Variants of a minibinder against a Burkholderiaceae Fis family transcriptional regulator

The target is a Fis family transcriptional regulator from Burkholderiaceae.

Target sequence: MHGKKPLSKSMLLPGSPASVQDRVLRIHLALAALLAGKGNGHQLAVLIETAYLTWFLCDAGVCHADHADFKDVERMIGNTTHDTDLDLYALREDDKALATWLLDLHERQLRRAPVFTVRKAQERLAHFARSERAAPWQRVAG

Starting binder: GKSPRRQDLREVLAEELRREARAGSEEGPGLTLAEKLQLISDGLIHFGPALPPAAKEYIADAARASPEVRELVERIARSGVSEAAEEVVRLLQ

A model of the two together, with the target as the first chain:
């Protein structure tokens, strides 16, 4: 009788190509809904998760992007409009290129990062989501 | 500052993370075939003009890997309601 402490050997490798494709497809289709002005809250959550996970993976050394890029991404998310009558969200058309850049970066991260590294970034994200602290790339100009 | 939208976004994010934790296993959540067909159908029929080229390539990849996805995309393309579906069919040729 052995209780296993779980780090399987597969967690030291990147995710399978199929799993990465499924995640990236889901994100692209959520973005399309948001750009059409017909995104629901779940699809908005997918974009938000992607943005913050990408930052935490950059911070963990998986690919590189500047703080300014993520300030722009946060501004993009904050500029999302909400039709409260229909409960639908819209991303601005001017932000399509930035959202596309984000998704491309995230795909590269998912293809390179060990599953363990992605799980640690997800844990950081879960902690951040429960807190009221500002995102790490934000500084309030004083 | 207060922002119902900023607080709502954190709550939305937290709920999605809980949903993923319940659904996922070692590599996180995958898509069932039914979910993939629904997402692709919605994307092509309702959000086609918003699909960037990379998304159309991913749909084409899904169609190459799954006869069911390929049949769906081809049917949508033949119906004439989606230029995006027609483009995906051209990527498959």
């Amino acid at each position: 009788m052995h209780g296993k402490k779980p780090l399987s050997k597969s967690m030291l490798l990147p995710g399978s190509p199929a799993s990465v494709q499924d995640r990236v497809l889901r994100i692209h289709l959520a973005l399309a809904a948001l750009l059409a002005g017909k995104g629901n809250g779940h699809q908005l959550a997918v974009l938000i998760e992607t943005a913050y996970l990408t930052w935490f993976l950059c911070d963990a050394g998986v690919c590189h992007a500047d703080h300014a890029d993520f300030k722009d991404v946060e501004r993009m998310i904050g500029n999302t409009t909400h039709d409260t009558d229909l409960d639908l969200y819209a991303l601005r058309e001017d932000d399509k290129a930035l959202a596309t850049w984000l998704l491309d970066l995230h795909e590269r991260q998912l293809r390179r990062a060990p599953v363990f590294t992605v799980r640690k970034a997800q844990e950081r994200l879960a902690h951040f989501a429960r807190s009221e602290r500002a995102a790490p790339w934000q500084r309030v100009a004083g | 500052g207060k922002s119902p939208r900023r607080q709502d976004l954190r709550e939305v994010l937290a709920e999605e993370l809980r949903r993923e934790a319940r659904a996922g296993s070692e590599e996180g959540p995958g898509l069932t075939l039914a979910e993939k067909l629904q997402l692709i159908s919605d994307g092509l029929i309702h959000f086609g003009p918003a699909l960037p080229p990379a998304a159309k390539e991913y749909i084409a990849d899904a169609a190459r890997a799954s006869p069911e996805v390929r049949e769906l995309v081809e049917r949508i393309a033949r119906s004439g309601v989606s230029e995006a579906a027609e483009e995906v069919v051209r990527l498959l040729q």

All structures here are computer models, and every effect on binding is predicted from them rather than measured.

1. Q: What do the binder edits R19P and P52T do? R19 rests on target H42, near the like charge of target R26, while P52 only grazes target H28 and K96.

A: Predicted affinity is much higher than at the start, and this variant becomes the reference, the design on which later edits are built. P19 has no lasting target contact, and T52 brushes target H28, L35, K96 and T100. Relief of charge repulsion may contribute, but the contacts do not explain so large a gain.

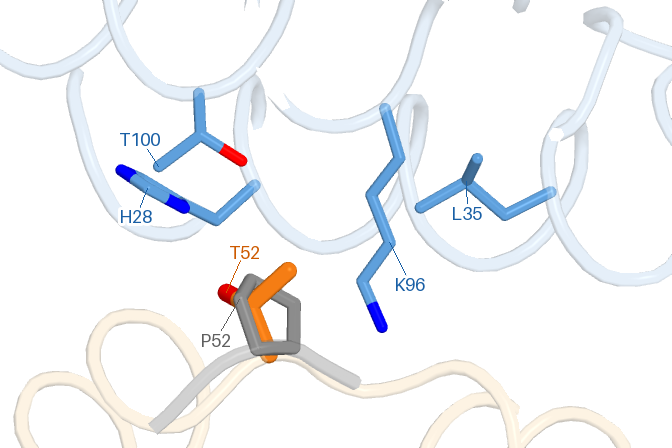
P52T beside target H28, L35, K96 and T100, with the old side chain gray, the new one orange and target residues blue. Only one of the repeated predictions is pictured each time, with dashes for its possible hydrogen bonds; some don't hold up in repeat predictions, and the text doesn't count them.

2. Q: How do R10L and L31R fare? R10 lies against target F128 and A129 and hydrogen-bonds to the target backbone at S131 and R133. L31 touches target D22 and bonds to it through its own backbone.

A: Predicted binding is about the same, so the reference stays. L10 meets target A129 and R130, while R31 finds no steady partner. The binder shifts and its R6 bonds to the backbone of target F128 and S131, perhaps making up for the lost arginine.

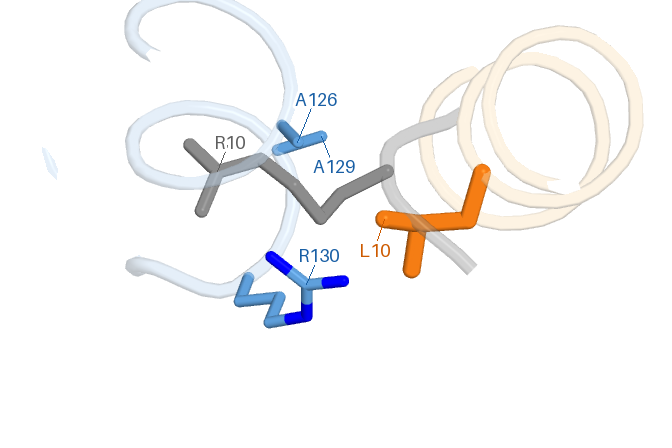
R10L near target A126, A129 and R130, with the old binder laid onto the new pose.

3. Q: What about R10E with E16D? R10 holds the target backbone at S131 and R133, and E16 leans on target H42 and A45.

A: The calculation favors the pair, and both edits carry forward. In a shifted pose, E10 hardly reaches the target, and binder R6 bonds to the backbone of target F128, S131 and R133. D16 forms salt bridges with target R23 and R26, though it lies near the acidic target E49. The new pairings plausibly help, but neither edit can be credited alone.

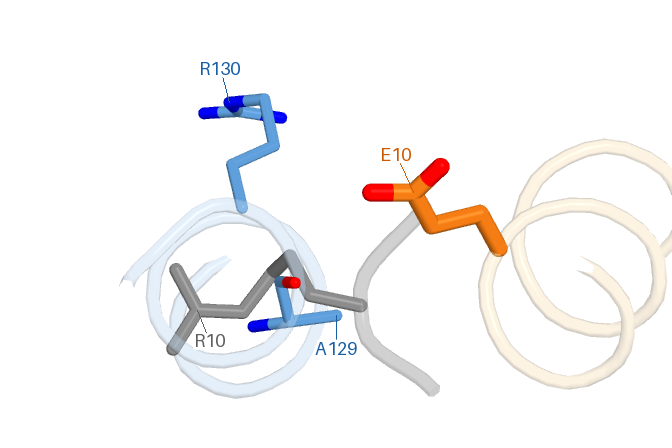
R10E near target A129 and R130, with the old binder laid onto the new pose.

4. Q: What happens with two aromatics, D16F and L31Y? D16 pairs with target R23 and R26, and L31 sits against target D22.

A: This variant is expected to be a weaker binder and is set aside. Y31 stays on target D22, but F16 trades the salt bridges for contact with target E49, and binder V12 and L13 lose some packing. A nonpolar ring probably suits this charged patch poorly.

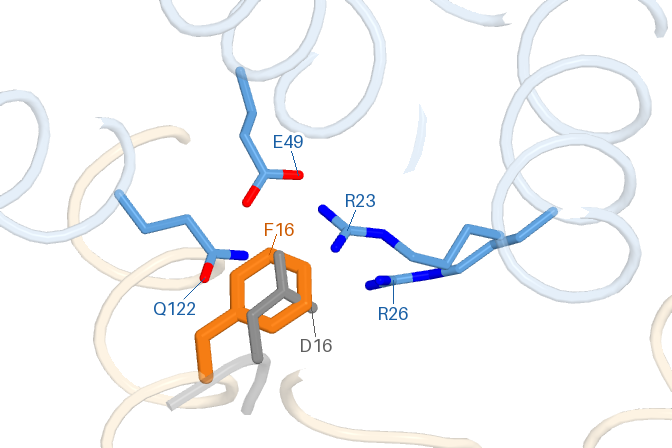
D16F among target R23, R26, E49 and Q122.

5. Q: What follows from G1T and I40W? G1 has no regular target contact, while I40, in the binder's second helix, rests on target L25.

A: The predicted loss is large, and neither edit is kept. T1 remains free and W40 still meets target L25, but binder K36 loses its packing there and binder E27 slips off target V115. The bulky indole may disturb the fit, although it is not tested alone.

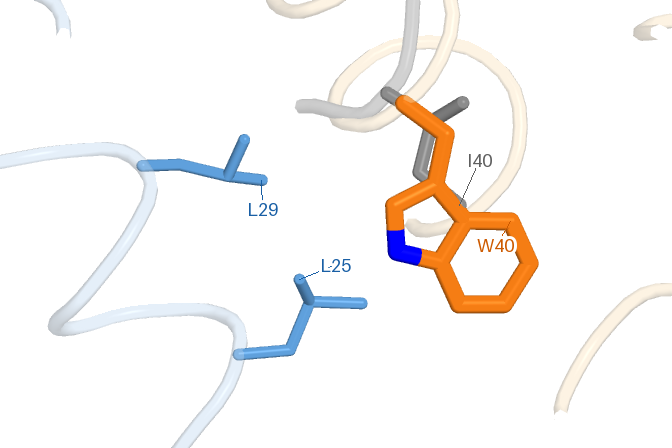
I40W beside target L25 and L29.

6. Q: What do G30R and A54R change? G30, in a loop, just reaches target D22, and A54, in the third helix, skims target H28.

A: Predicted affinity holds level, leaving the reference in place. R30 lies along target A18 and S19 and forms a salt bridge with target D22, while R54 forms one with target E107. Binder E26 and E27 lose hydrogen bonds to target S8 and S16, which may cancel the benefit.

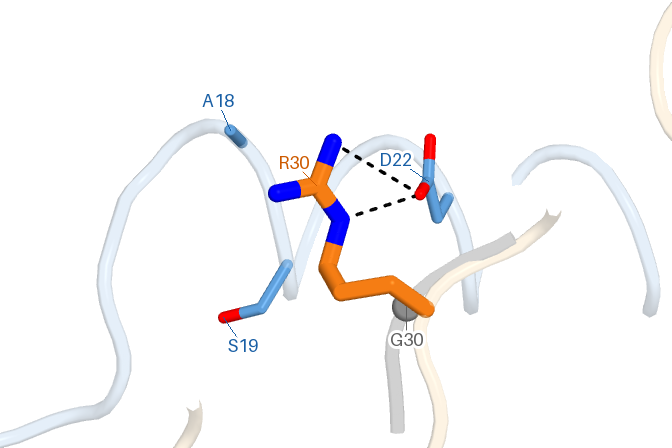
G30R with target A18, S19 and D22.

7. Q: How do E10M and D16N compare with the reference? E10 is at the fringe of target A129 and R130, and D16 bridges to target R23 and R26.

A: The calculation finds little difference, and the edits are dropped. The pose moves, putting M10 on target Y52 and F128 and letting N16 hydrogen-bond to target H42. Binder R6 exchanges some backbone bonds for a salt bridge with target E74, so one set of contacts seems to substitute for another.

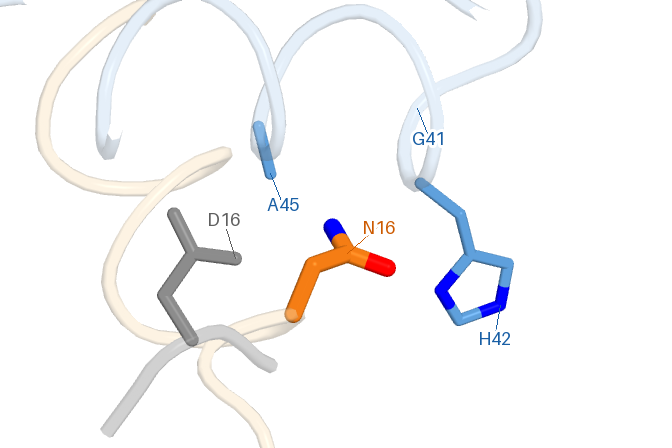
D16N near target G41, H42 and A45, with the old binder laid onto the new pose.

8. Q: What comes of E27F and Y58N? E27 bonds to target S16 and touches target V115. Y58 lies against target V24, H28 and E107, hydrogen-bonding to the last.

A: There is no clear predicted gain or loss, and the reference stands. F27 settles among target residues including V20, L110, V115 and V118, while N58 contacts only target H28. Added burial in the loop may offset the loss of the tyrosine ring.

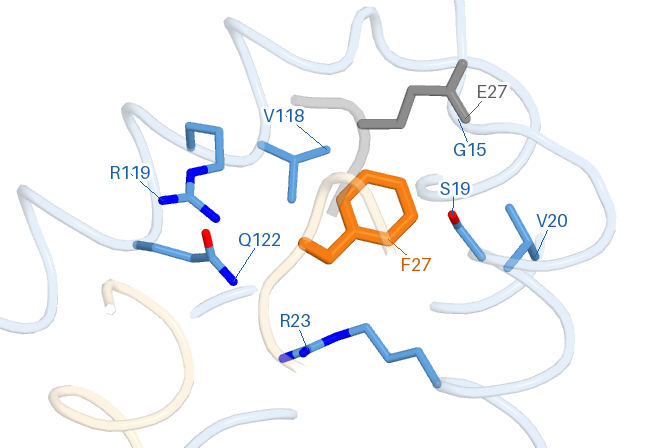
E27F with target G15, S19, V20, R23, V118, R119 and Q122, the old binder laid onto the new pose.

9. Q: What if V12L and D16E each add a carbon? V12 nestles against target H42, A45, V46 and E49, and D16 pairs with target R23 and R26.

A: Modelled binding is essentially unchanged, so neither is adopted. L12 keeps those neighbors except target H42, and E16 preserves the salt bridges while bonding to target Q122. Both positions appear to tolerate a little extra length, at least together.

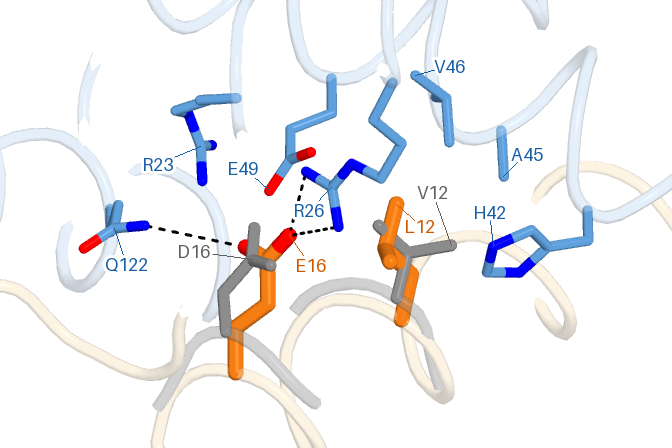
V12L and D16E with target R23, R26, H42, A45, V46, E49 and Q122.

10. Q: What is the effect of E27P and F47M? E27 hydrogen-bonds to target S16, and F47 covers target A32, A33, A36 and K38.

A: The pair is predicted to weaken binding greatly and is discarded. P27 touches target V115 without the bonds to S16, and M47 reaches only target A32 and A33. Since variant 8 replaces E27 without a net cost, suspicion falls on the lost aromatic ring, though proline could also distort the loop.

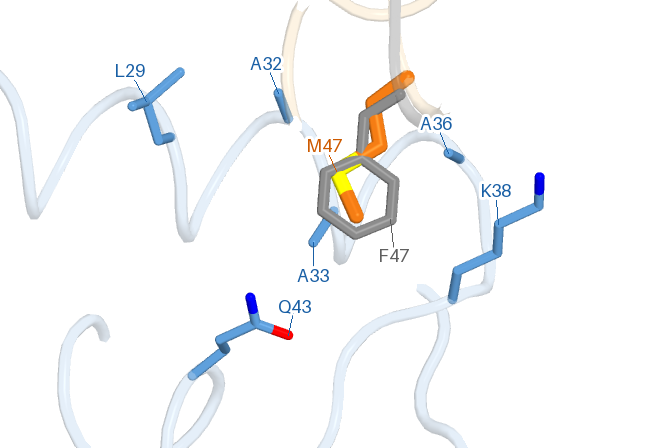
F47M with target L29, A32, A33, A36, K38 and Q43.

11. Q: Where do D8Y and I59M lead? D8 sits on target G41, and I59 makes only glancing contact with target L25 and L29.

A: Predicted affinity is lower, so the reference is retained. Y8 adds a hydrogen bond to target D87 and M59 reaches target L29, while binder L13 leaves target A126. These mostly added contacts do not explain the loss.

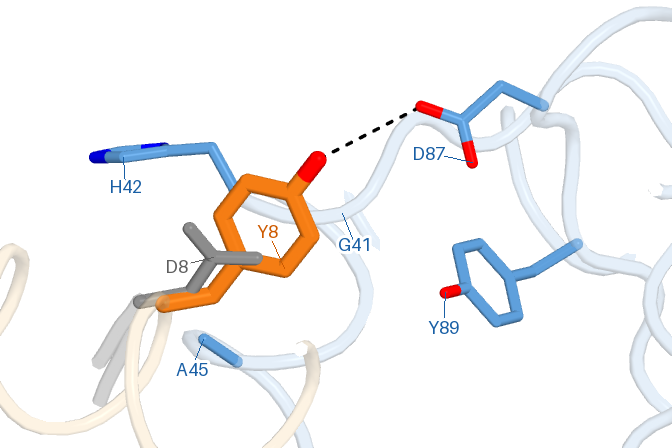
D8Y with target G41, H42, A45, D87 and Y89.

12. Q: How does the binder respond to R6L and L51W? R6 bonds to the target backbone at F128, A129, S131 and R133, and L51 touches target A32.

A: The calculation strongly disfavors this variant, and it is not kept. L6 still touches target A129, but its side chain cannot donate hydrogen bonds. W51 moves to target L29, and binder F47 loses target A36. Either the missing bonds or crowding by tryptophan could be responsible.

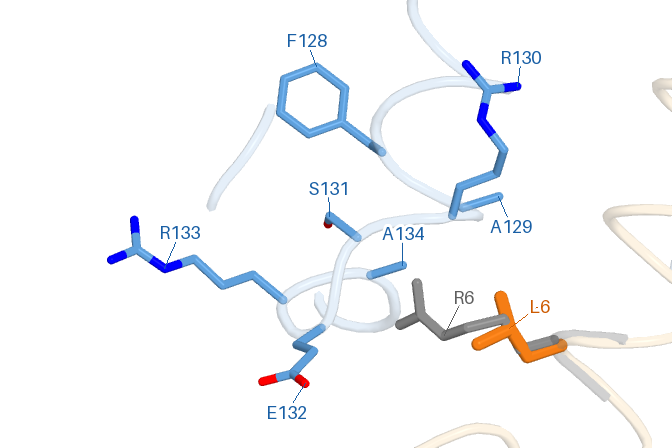
R6L beside the target stretch from F128 to A134.

13. Q: What happens when P19R accompanies G30R? P19 has no stable target partner, and G30 only brushes target D22.

A: The result is a predicted gain, and both edits enter the reference. R30 again lies on target A18 and S19 and pairs with target D22. R19 returns near the like-charged target R26, yet binder E20 gains a salt bridge with target R119. The new bridges may explain the gain, but G30R brings no net benefit alongside A54R, so its share is uncertain.

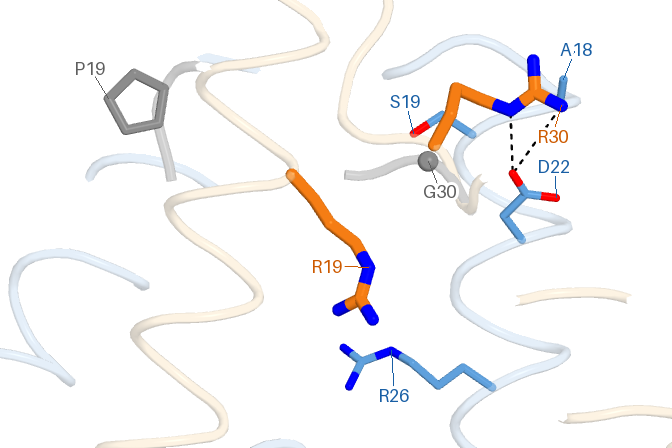
G30R and P19R with target A18, S19, D22 and R26.

14. Q: What do the loop edits E26H and E27R do? E26 touches target S10, and E27 now bonds to target S16 through its own backbone.

A: Computed affinity scarcely moves, and the reference stays. H26 only grazes target R119, while R27 keeps the bonds to target S16. Because these use the binder's backbone, the side chain's charge probably matters little.

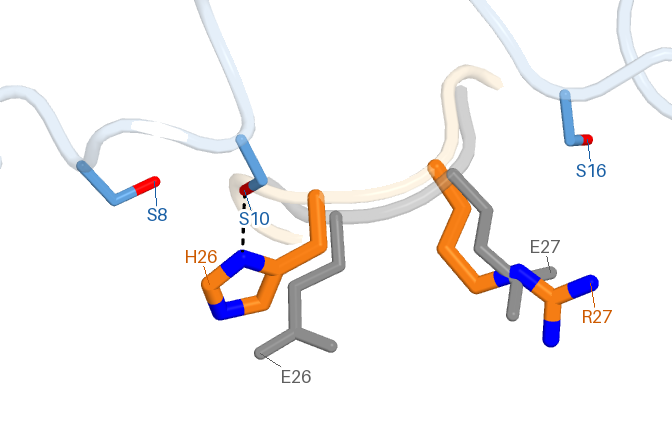
E27R and E26H with target S8, S10 and S16.

15. Q: How do I40K and F47Y fare? I40 rests on target L25, and F47 spans target A32, A33, A36 and K38.

A: This is expected to be a far weaker binder, and the edits are dropped. No reliable pose emerges, so new contacts cannot be assigned. Placing a charge against leucine, or a hydroxyl against alanines, could carry a cost for shedding water.

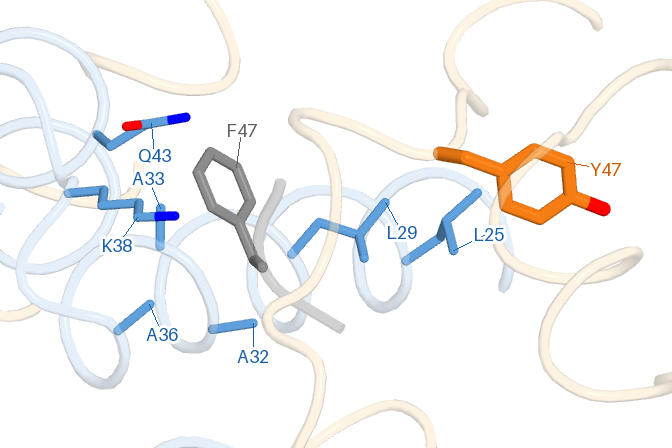
F47Y with target L25, L29, A32, A33, A36, K38 and Q43, the variant laid onto the earlier design's pose.

16. Q: What if E10R and D16E restore the starting residues? E10 lightly touches target A129 and R130, and D16 pairs with target R23 and R26.

A: The edits are predicted to weaken binding and are not adopted. In a shifted pose, R10 reclaims the target backbone at F128, S131 and R133, while binder R6 loses bonds to target A129 and S131. E16 bridges to target R26 but not R23. As variant 9 tolerates D16E, competition between the binder's arginines is a plausible cause.

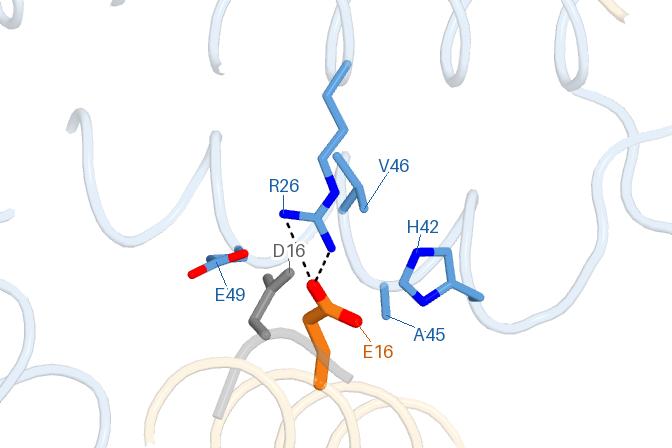
D16E with target R26, H42, A45, V46 and E49, the old binder laid onto the new pose.

17. Q: What results from L13F and S25E? L13 lies against target E49 and L125, and S25 against target M11.

A: Predicted binding is comparable, and the reference is unchanged. F13 extends to target Y52 and A129, and E25 adds a hydrogen bond to target S8. Binder L9 loses target E49 and Y52, suggesting that the packing is mainly redistributed.

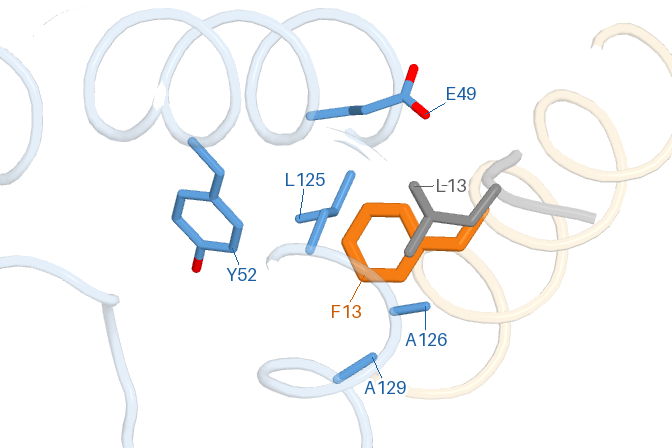
L13F with target E49, Y52, L125, A126 and A129.

The best design overall is variant 13, whose predicted affinity is far higher than the start's. It carries R10E, E16D, G30R and P52T, with position 19 back to arginine.

Final binder: GKSPRRQDLEEVLAEDLRREARAGSEEGPRLTLAEKLQLISDGLIHFGPALTPAAKEYIADAARASPEVRELVERIARSGVSEAAEEVVRLLQ

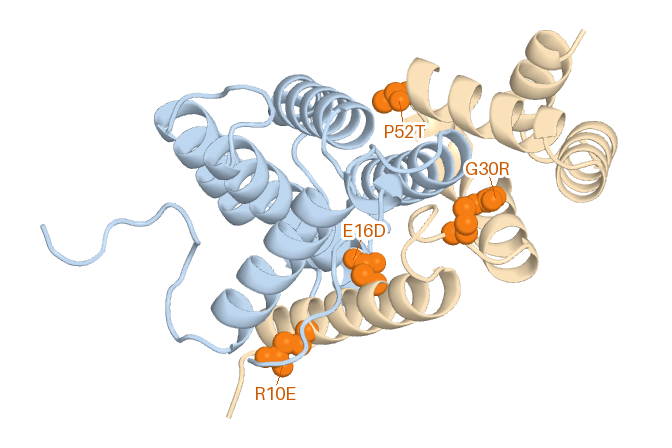
The final complex, with the target pale blue, the binder pale orange and side chains that differ from the start as orange spheres.

On the binder's first helix, the predictions favor R6 bonding to the target backbone between F128 and R133, without a rival arginine at position 10. Nonpolar side chains at binder positions 9, 12 and 13 cover the surface around target A45, I48, Y52 and L125. An acid at binder position 16 suits target R23 and R26, although asparagine is tolerated alongside M10 in another pose. In the loop, the favored design uses R30 and L31 to hold target D22, while binder positions 26 and 27 accept varied side chains.

Farther along, the predictions favor keeping binder I40 on target L25, binder F47 across target A32, A33 and A36, and binder L51 on target A32. Every variant that alters one of these nonpolar residues shows a large predicted loss, though always with a second edit. The calculations therefore argue against extra bulk or polarity there, against removing the ring at binder position 47, and against assuming that more contacts mean higher affinity.